Shaping a nanobody against an archaeal adenylate kinase

The target is adenylate kinase from Sulfurisphaera tokodaii, an enzyme that transfers phosphate between adenine nucleotides. The site is a surface built mainly from helices and a neighbouring strand, mixing charged side chains with greasy ones.

Target sequence: MKIGIVTGIPGVGKTTVLSKVKEILEEKKINNKIVNYGDYMLMTAMKLGYVNNRDEMRKLPVEKQKQLQIEAARGIANEAKEGGDGLLFIDTHAVIRTPSGYLPGLPKYVIEEINPRVIFLLEADPKVILDRQKRDTSRSRSDYSDERIISETINFARYAAMASAVLVGATVKIVINVEGDPAVAANEIINSML

Starting nanobody sequence: QVQLQESGGGLVQPGGSLRLSCAASGFTSDYSFFNWVRQAPGEGREWVSSIFIRFGITYYADSVKGRFTIARDNVKNTLYLLMDSLKSDDTAVYYCARSLSLNPDDEDYFFSWGQGTQVTVSS

Here is the predicted structure of the unmutated complex.
Amino acid sequence: MKIGIVTGIPGVGKTTVLSKVKEILEEKKINNKIVNYGDYMLMTAMKLGYVNNRDEMRKLPVEKQKQLQIEAARGIANEAKEGGDGLLFIDTHAVIRTPSGYLPGLPKYVIEEINPRVIFLLEADPKVILDRQKRDTSRSRSDYSDERIISETINFARYAAMASAVLVGATVKIVINVEGDPAVAANEIINSML
Amino acid sequence: QVQLQESGGGLVQPGGSLRLSCAASGFTSDYSFFNWVRQAPGEGREWVSSIFIRFGITYYADSVKGRFTIARDNVKNTLYLLMDSLKSDDTAVYYCARSLSLNPDDEDYFFSWGQGTQVTVSS
């Protein structure tokens, strides 16, 4: 299967766009897999007997968490290899904003195992992103305080995606999520892979 | 378009058992989560159980763990929820839903829903 990575900062509407990607591919009868990276890590850890749930995975030593990232990346690459013709999309992050700085989501030891064709950067108006983040009760209040921080995080996501792409010769593609019309972004993502 | 149809609901006594079914129609990738979600009268939706089709890995809410079993018949493309030791608190409309990820607190993660089947547990 051809591998694409779909990224976007929290509040960009990535879940809605990927749900639309899934629906369109099923309508077209295109063989496909859409993989949440964090869920795949959890399933890998459960299969290996390391954990029984996500809370236990969060408590694992940093070295074990890195090992799970690598094993999850290898497992996903193997799903693409065994899946025949079709499209595999990885739902993940290019950058993670932390109190100590921006953490790359696609480091060398992950991106090399995946070897994607395209890294998609799903983007939207920073005002729209901010409004969605403020409505999301599952996030910290201080993660994104204004549009300037959101715009900065978008830029660092672009930098991180390009840095990861250089390691494997992938394309980086910016895709705009049109408010109220996720099919626009979904079709652009699909067409870039066909 | 994939469509989901629940069946097997009904009236049961406390301590009784029931089997719900969810039939999928249309093209279905096995690389997704199938979920049972319930809604009691006047309440929000509560996630009950999930199965990741590819690996057969199952997940349960604490409120149903040990009493409910999620299973799939690969031949019939049918999802089941086996409910044992039913309590009055289990009274709800039960929905079958698909998701791309395991995030039961986020309604945006469910992208395909059945119409629901009523389960009533009363003495």

Numbering runs sequentially along each chain and follows no antibody scheme. Each round changes the working design, meaning the best binder so far. All structures and binding effects here are computed, and none is measured.

1. Problem: Binder Tyr31 rests on target Lys33, Ile34, Val35 and Glu79, Phe33 on target Asp39, and Leu100 on target Leu18, Lys22 and Ile34, while binder Arg54 pairs with target Glu79. Can Tyr31Val, Phe33Arg, Arg54Ser and Leu100Lys be regarded as beneficial? Solution: No, they are predicted to be highly detrimental, and the starting design stays. No reliable binding arrangement emerges. Removing two rings and a salt bridge while putting charge into a greasy contact probably costs too much at once.

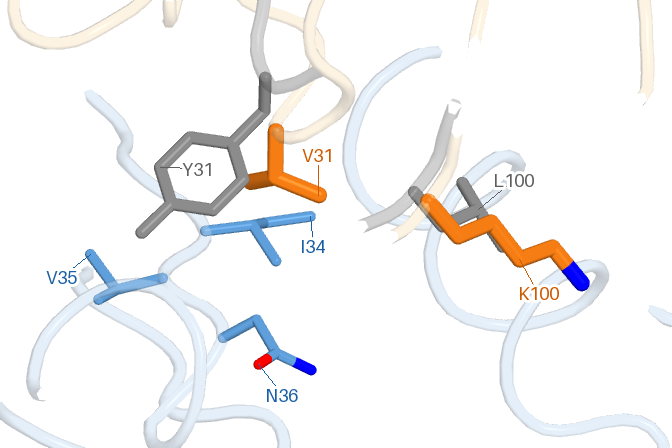
Tyr31Val and Leu100Lys, with the old binder overlaid on the new pose, showing old side chains in gray, new ones in orange and target Ile34, Val35 and Asn36 in blue. Dashes in these pictures mark polar contacts in a single prediction; the text follows the consensus of the predictions, so the two can differ.

2. Problem: Binder Phe27, Phe33, Arg54 and Tyr59 meet target Glu26, Asp39, Glu79 and Met46, respectively. If we introduce Phe27His, Phe33Trp, Arg54Trp and Tyr59Trp, does binding go down? Solution: Yes, predicted binding drops, and the changes are discarded. Trp33 and Trp54 hydrogen-bond to target Asp39 and Glu79, Trp59 moves to target Leu42 and Asn53, and His27 has no stable partner. The new hydrogen bonds may not repay the lost salt bridge.

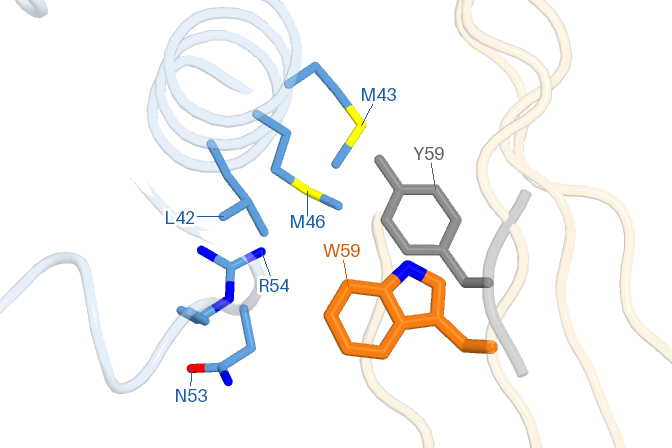
Tyr59Trp with target Leu42, Met43, Met46, Asn53 and Arg54.

3. Problem: Binder Phe27 leans on target Glu26, and the Leu102 backbone hydrogen-bonds to target Asp39. Is binding diminished with Phe27Gln and Leu102Tyr? Solution: No, modelled binding is about the same, so the working design stands. Gln27 only grazes target Glu26, while Tyr102 keeps the backbone bond and reaches target Leu42. A bond made by the backbone plausibly leaves some freedom in the side chain.

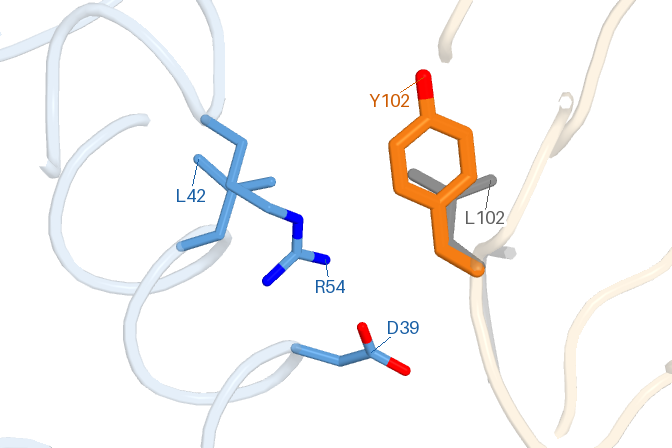
Leu102Tyr with target Asp39, Leu42 and Arg54.

4. Problem: Binder Ser29 hydrogen-bonds to target Lys22 and the Asn32 backbone, and binder Arg98 pairs with target Glu26 near Lys22. Does the Ser29Asn and Arg98Tyr variant lose affinity? Solution: Yes, much predicted affinity is lost, and it is rejected. The binder shifts, with Asn29 meeting target Lys33 and the Ile34 backbone, and Tyr98 hardly reaching target Lys22. Losing the Glu26 salt bridge is a likely cause, though the two changes are not separated.

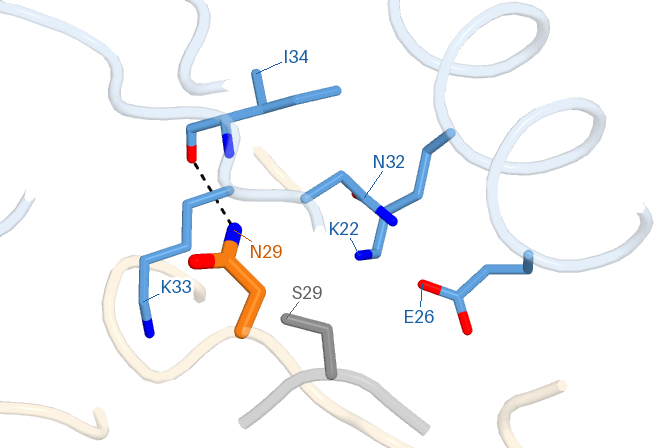
Ser29Asn with target Lys22, Glu26, Asn32, Lys33 and Ile34.

5. Problem: Binder Phe52 and Ile57 both cover target Met43, and Ile57 also meets target Lys47. Could Phe52Trp and Ile57Tyr give a tighter hold? Solution: No, the computed hold is looser, and neither is kept. Trp52 spreads across target Asp39, Tyr40 and Met43, but Tyr57 loses target Lys47. Two bulkier neighbours may fit this helix less comfortably.

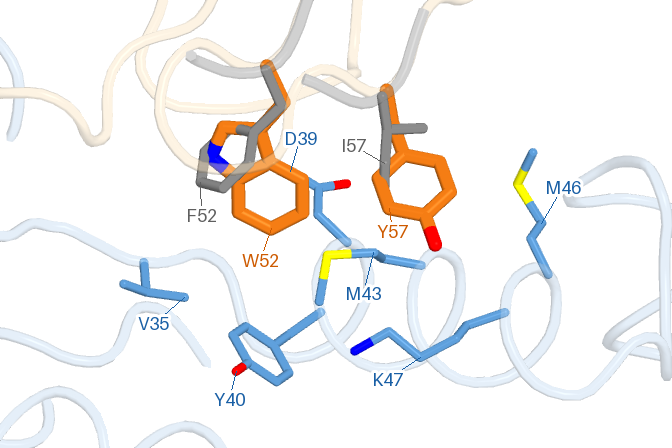
Phe52Trp and Ile57Tyr with target Asp39, Tyr40, Met43 and Lys47.

6. Problem: Binder Ser29 bonds to target Lys22 and Asn32, and Phe52 sits against target Met43. Does the Ser29His and Phe52Ser variant hold on more tightly? Solution: Seemingly not; its predicted grip stays similar, and it is set aside. His29 finds no lasting partner, while Ser52 still touches target Met43. A new salt bridge from binder Asp30 to target Lys22 may offset the missing hydrogen bonds.

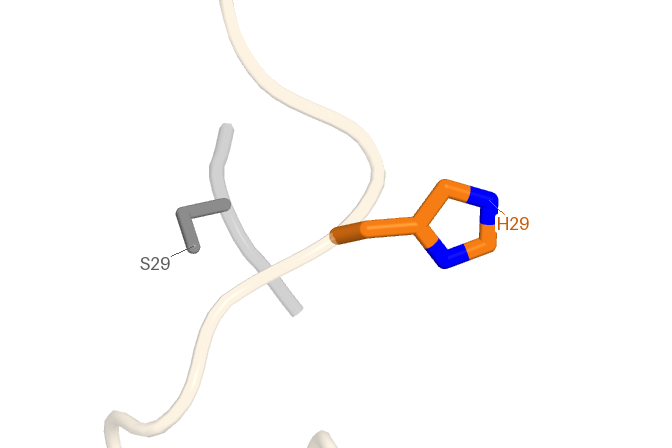
Ser29His, with the old binder overlaid on the new pose and no target residue near enough to draw.

7. Problem: Binder Tyr31 lies over target Lys33, Ile34, Val35 and Glu79, while Asp108 skims target Thr15 and Ser19. Can Tyr31Leu and Asp108Gly be regarded as beneficial? Solution: Yes, they are predicted to be beneficial, and both enter the working design. Leu31 keeps the same partners except Ile34, and Gly108 remains peripheral. Binder Asp30 pairs with target Lys22, and binder Phe52 gains target Tyr40. The smaller leucine may let nearby residues settle, though glycine's flexibility could also contribute.

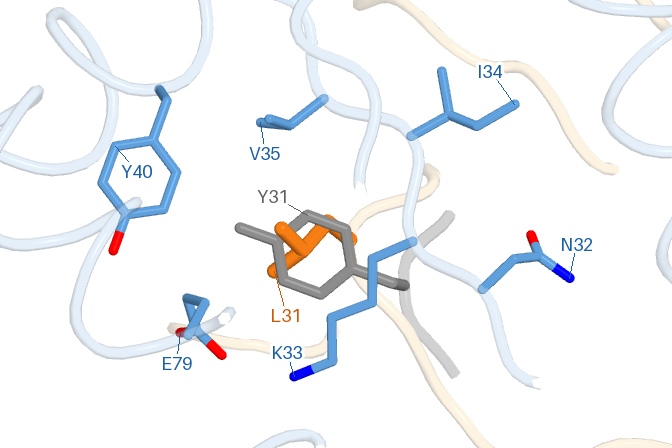
Tyr31Leu with target Lys33, Ile34, Val35, Tyr40 and Glu79.

8. Problem: Binder Arg54 pairs with target Glu79 and Glu82, Phe55 covers target Tyr40, Met43 and Lys47, Tyr109 has no stable partner, and Phe111 meets target Ser19 and Lys22. If we introduce Arg54Lys, Phe55Tyr, Tyr109Lys and Phe111Tyr, does binding go down? Solution: No, predicted binding holds steady, and the working design stays. Lys54 retains target Glu79, Tyr55 retains target Met43 and Lys47, Tyr111 keeps both partners, and Lys109 makes only glancing contact. Preserving the positive charge at 54 and the rings at 55 and 111 probably explains the tolerance.

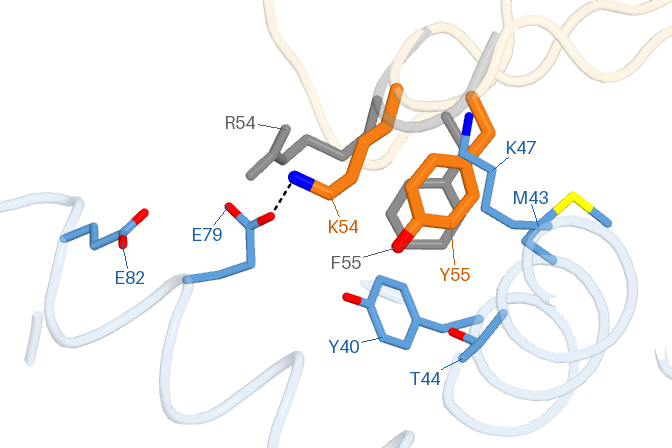
Phe55Tyr and Arg54Lys with target Tyr40, Met43, Lys47, Glu79 and Glu82.

9. Problem: Binder Asp30 pairs with target Lys22, Ile57 touches target Met43, Met46 and Lys47, Asn103 has no regular contact, and Phe111 covers target Ser19 and Lys22. Is binding diminished with Asp30Thr, Ile57Val, Asn103Ala and Phe111Val? Solution: Yes, modelled binding is greatly diminished, and the set is dropped. The binder cannot be placed with confidence, so there are no new contacts to read. One possible cause is that target Lys22 loses both a charged partner and a ring.

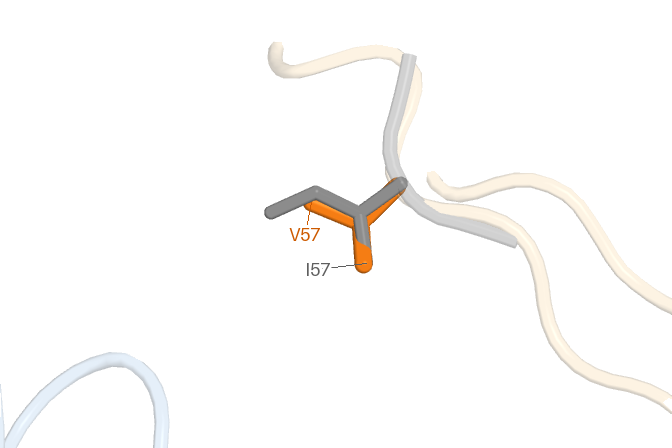
Ile57Val, with the old binder overlaid on the new pose and no target residue near enough to draw.

10. Problem: Binder Ser32 brushes target Ile34, while binder Ser29, Asn103 and Asp106 now have no dependable contacts. Does the Ser29Asp, Ser32Gln, Asn103Pro and Asp106Glu variant lose affinity? Solution: No, it gains slightly in predicted affinity and becomes the working design. Asp29 pairs with target Lys22, rests against Lys33 and hydrogen-bonds to the Ile34 backbone, while binder Asp30 switches to target Lys33. Matching two acids to two lysines is a plausible reason. The other new residues make no consistent contact but could influence loop shape.

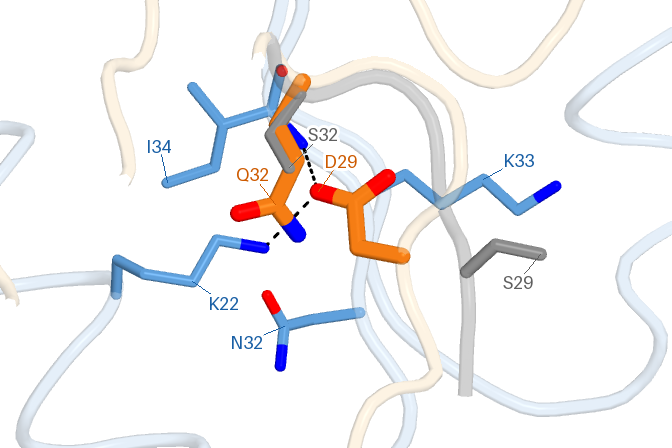
Ser29Asp and Ser32Gln with target Lys22, Asn32, Lys33 and Ile34, the old binder overlaid on the new pose.

11. Problem: Binder Ser101 just reaches target Asp39, and Phe111 lies against target Lys22. Could Ser101Val and Phe111Val give a tighter hold? Solution: No, a looser hold is predicted, and both are discarded. Val101 meets target Asn36 and Val111 meets target Ser19 and Lys22, but binder Asp29 loses its bond to the target backbone. Valine may cover the lysine's long hydrocarbon chain less well than a ring does.

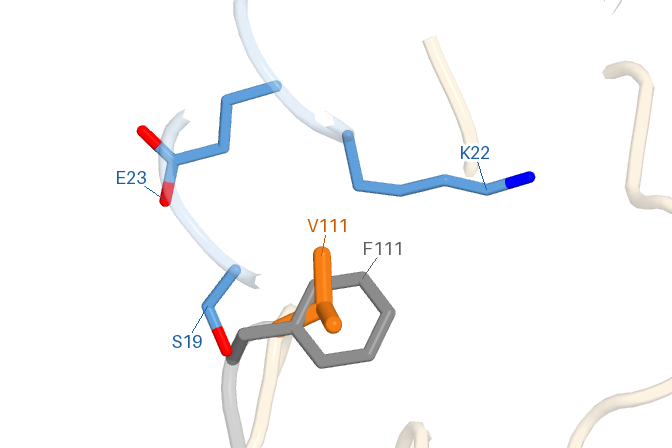
Phe111Val with target Ser19, Lys22 and Glu23.

12. Problem: Binder Arg54 bridges target Glu79 and Glu82, and Phe111 covers target Lys22. Does the Arg54His and Phe111Thr variant hold on more tightly? Solution: Seemingly not; its computed grip loosens, and it is rejected. His54 hydrogen-bonds to target Glu79, and Thr111 trades target Lys22 for Ser19. Histidine is shorter than arginine and mostly uncharged, so lost charge pairing may add to the cost of the missing ring.

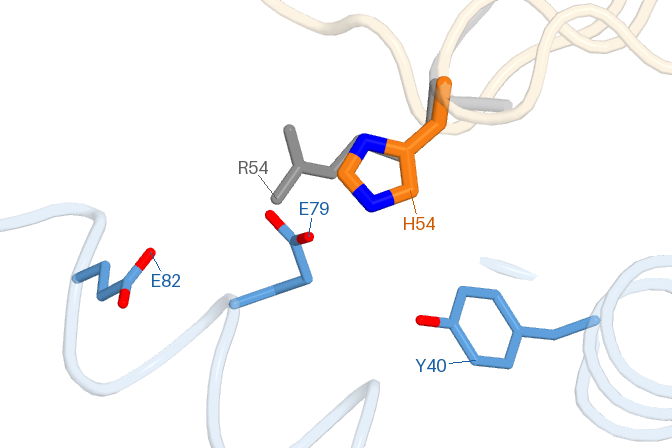
Arg54His with target Tyr40, Glu79 and Glu82.

13. Problem: Binder Ile57 contacts target Met43, Met46 and Lys47, while binder Glu107 has no fixed partner. Can Ile57Val and Glu107Asp be regarded as beneficial? Solution: No, they are predicted to be inconsequential and are not adopted. Val57 keeps the same partners, suggesting that isoleucine's extra carbon adds little. Asp107 hydrogen-bonds to target Ser138 but approaches the like-charged target Asp136, effects that may cancel.

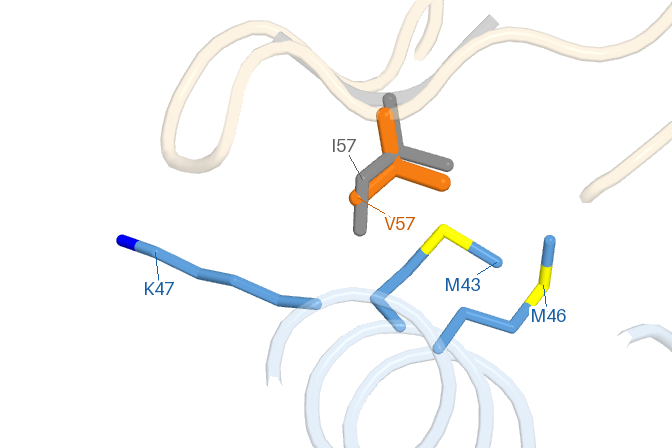
Ile57Val with target Met43, Met46 and Lys47.

14. Problem: Binder Leu31 touches target Lys33, Val35 and Glu79, binder Phe55 and Tyr59 line the helix around target Met43, and Phe111 meets target Lys22. If we introduce Leu31Met, Phe55Gln, Tyr59Asn and Phe111Asn, does binding go down? Solution: Yes, predicted binding drops, and the working design stands. Met31 adds target Tyr40 and Gln55 hydrogen-bonds to target Thr44, but both asparagines scarcely reach the surface. Replacing three rings with amides probably sacrifices more packing than the new bonds restore.

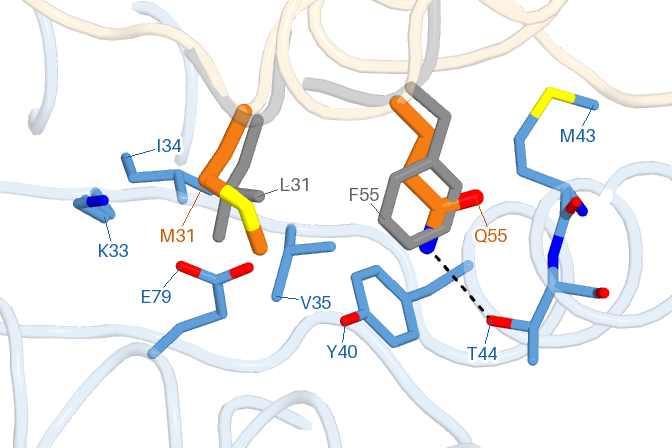
Leu31Met and Phe55Gln with target Lys33, Val35, Tyr40, Met43, Thr44 and Glu79.

15. Problem: Binder Phe55 and Ile57 together cover target Tyr40, Met43, Met46 and Lys47, while binder Pro103 and Glu107 lack stable contacts. Is binding diminished with Phe55Trp, Ile57Val, Pro103Ala and Glu107Asp? Solution: Yes, modelled binding is diminished, and none is kept. Trp55 adds target Thr44, Val57 loses target Lys47, and Ala103 and Asp107 remain unengaged. Binder Arg54 also loses its salt bridge to target Glu82, which may contribute, as may freeing the loop from proline's constraint.

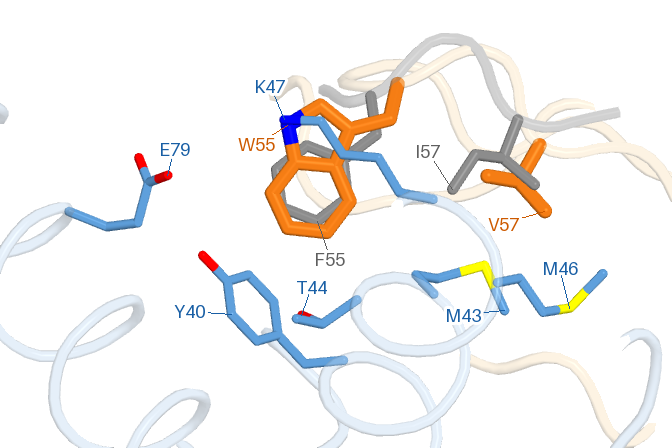
Phe55Trp and Ile57Val with target Tyr40, Met43, Thr44, Met46 and Lys47.

16. Problem: Binder Phe55 and Ile57 again start on the target helix from Tyr40 to Lys47. Does a variant with only Phe55Trp and Ile57Val lose affinity? Solution: No, predicted affinity is preserved, and the working design is unchanged. Trp55 adds target Thr44, and Val57 keeps isoleucine's partners. The loss in round 15 therefore seems to need Pro103Ala, Glu107Asp or both. The proline change is the stronger suspect, since Glu107Asp is tolerated in round 13.

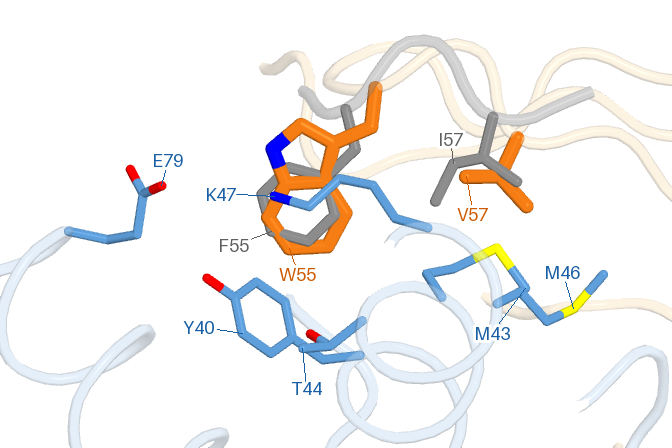
Phe55Trp and Ile57Val beside target Tyr40, Met43, Thr44, Met46, Lys47 and Glu79.

17. Problem: Binder Ile57 and Tyr59 both contact target Met43 and Met46, and Ile57 also reaches target Lys47. Could Ile57Glu and Tyr59Val give a tighter hold? Solution: Yes, the predicted hold is slightly tighter, and both are carried forward. Glu57 lies along target Met46 and Lys47, Val59 only skims the methionines, and binder Phe55 gains target Thr44. An acid may suit the nearby lysine, but no salt bridge appears, so the contacts do not fully explain the gain.

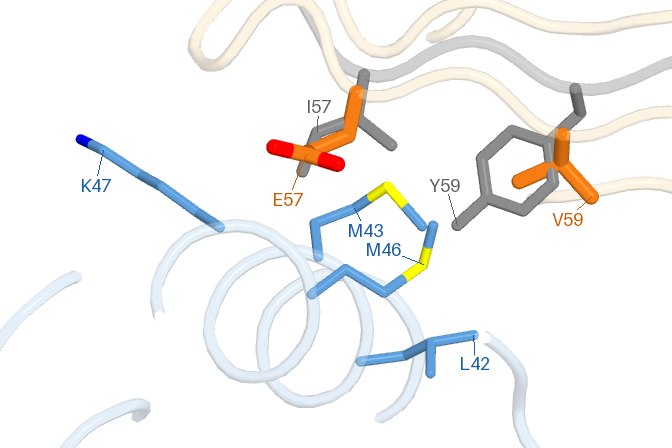
Ile57Glu and Tyr59Val with target Leu42, Met43, Met46 and Lys47.

18. Problem: Binder Ser101 grazes target Asn36 and Asp39, and Tyr109 now rests on target Thr15. Does the Ser101Val and Tyr109Ala variant hold on more tightly? Solution: Seemingly not; its modelled grip stays similar, and it is set aside. Val101 contacts target Thr15 and Asn36, and the Ala109 backbone hydrogen-bonds to target Ser19, perhaps compensating for the ring. This tolerance hints that Phe111Val is the costlier change in round 11.

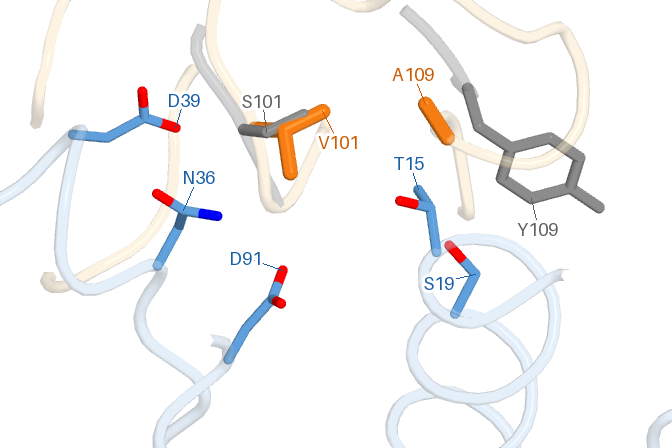
Ser101Val and Tyr109Ala with target Thr15, Ser19, Asn36 and Asp39.

19. Problem: Binder Phe55 covers target Tyr40, Met43, Thr44 and Lys47, while Val59 brushes target Met43 and Met46. Can Phe55Trp and Val59Tyr be regarded as beneficial? Solution: No, they are predicted to be detrimental and are dropped. Tyr59 regains the methionines, but Trp55 misses target Thr44, and binder Leu31 and Phe52 lose target Val35 and Tyr40, respectively. In this setting, the added bulk may unseat neighbouring contacts.

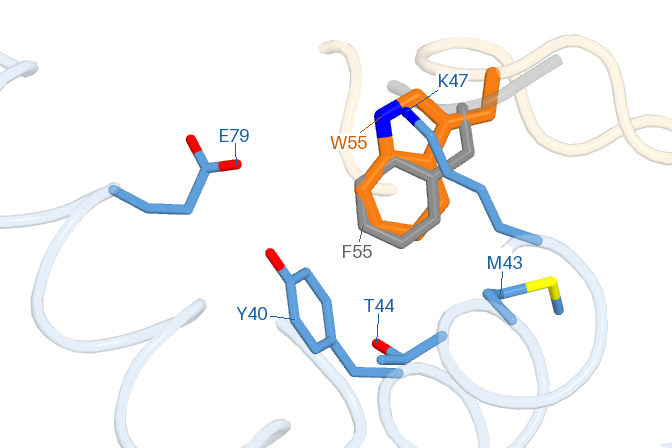
Phe55Trp with target Tyr40, Met43, Thr44, Lys47 and Glu79.

The best design overall comes from round 17 and is predicted to bind far better than the start. It carries Ser29Asp, Tyr31Leu, Ser32Gln, Ile57Glu, Tyr59Val, Asn103Pro, Asp106Glu and Asp108Gly, and its interface is modelled with confidence.

Final sequence: QVQLQESGGGLVQPGGSLRLSCAASGFTDDLQFFNWVRQAPGEGREWVSSIFIRFGETVYADSVKGRFTIARDNVKNTLYLLMDSLKSDDTAVYYCARSLSLPPDEEGYFFSWGQGTQVTVSS

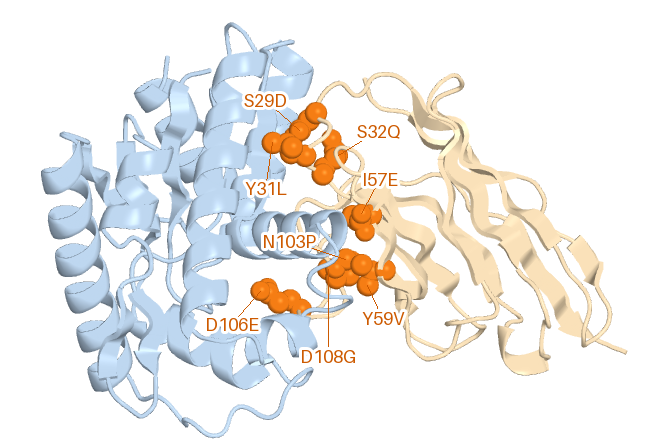
The whole final complex, with the target pale blue, the binder pale orange and side chains that differ from the start as orange spheres.

What does this target want from a binder? The predictions favor matched charges around a greasy core. Acids at binder positions 29 and 30 face target Lys22 and Lys33, binder Arg98 faces target Glu26, and binder Asp105 pairs with the target's Arg54. Binder position 54 does best with a long positive side chain aimed at target Glu79 and Glu82.

For packing, they favor leucine at binder positions 31 and 100 against the target strand from Lys33 to Val35, and a ring at binder 111 over target Lys22. Phenylalanines at binder 33, 52 and 55 cover the target helix around Met43, although serine at 52 is tolerated in one pairing. Glutamate at binder 57 with valine at 59 is slightly preferred, and the backbone at binder 102 supplies a hydrogen bond to target Asp39.

The predictions argue against removing the positive charge at binder 54 or 98, shrinking the ring at 111, or enlarging several side chains around target Met43 together. Because the changes come in groups, each of these preferences is an inference from combinations.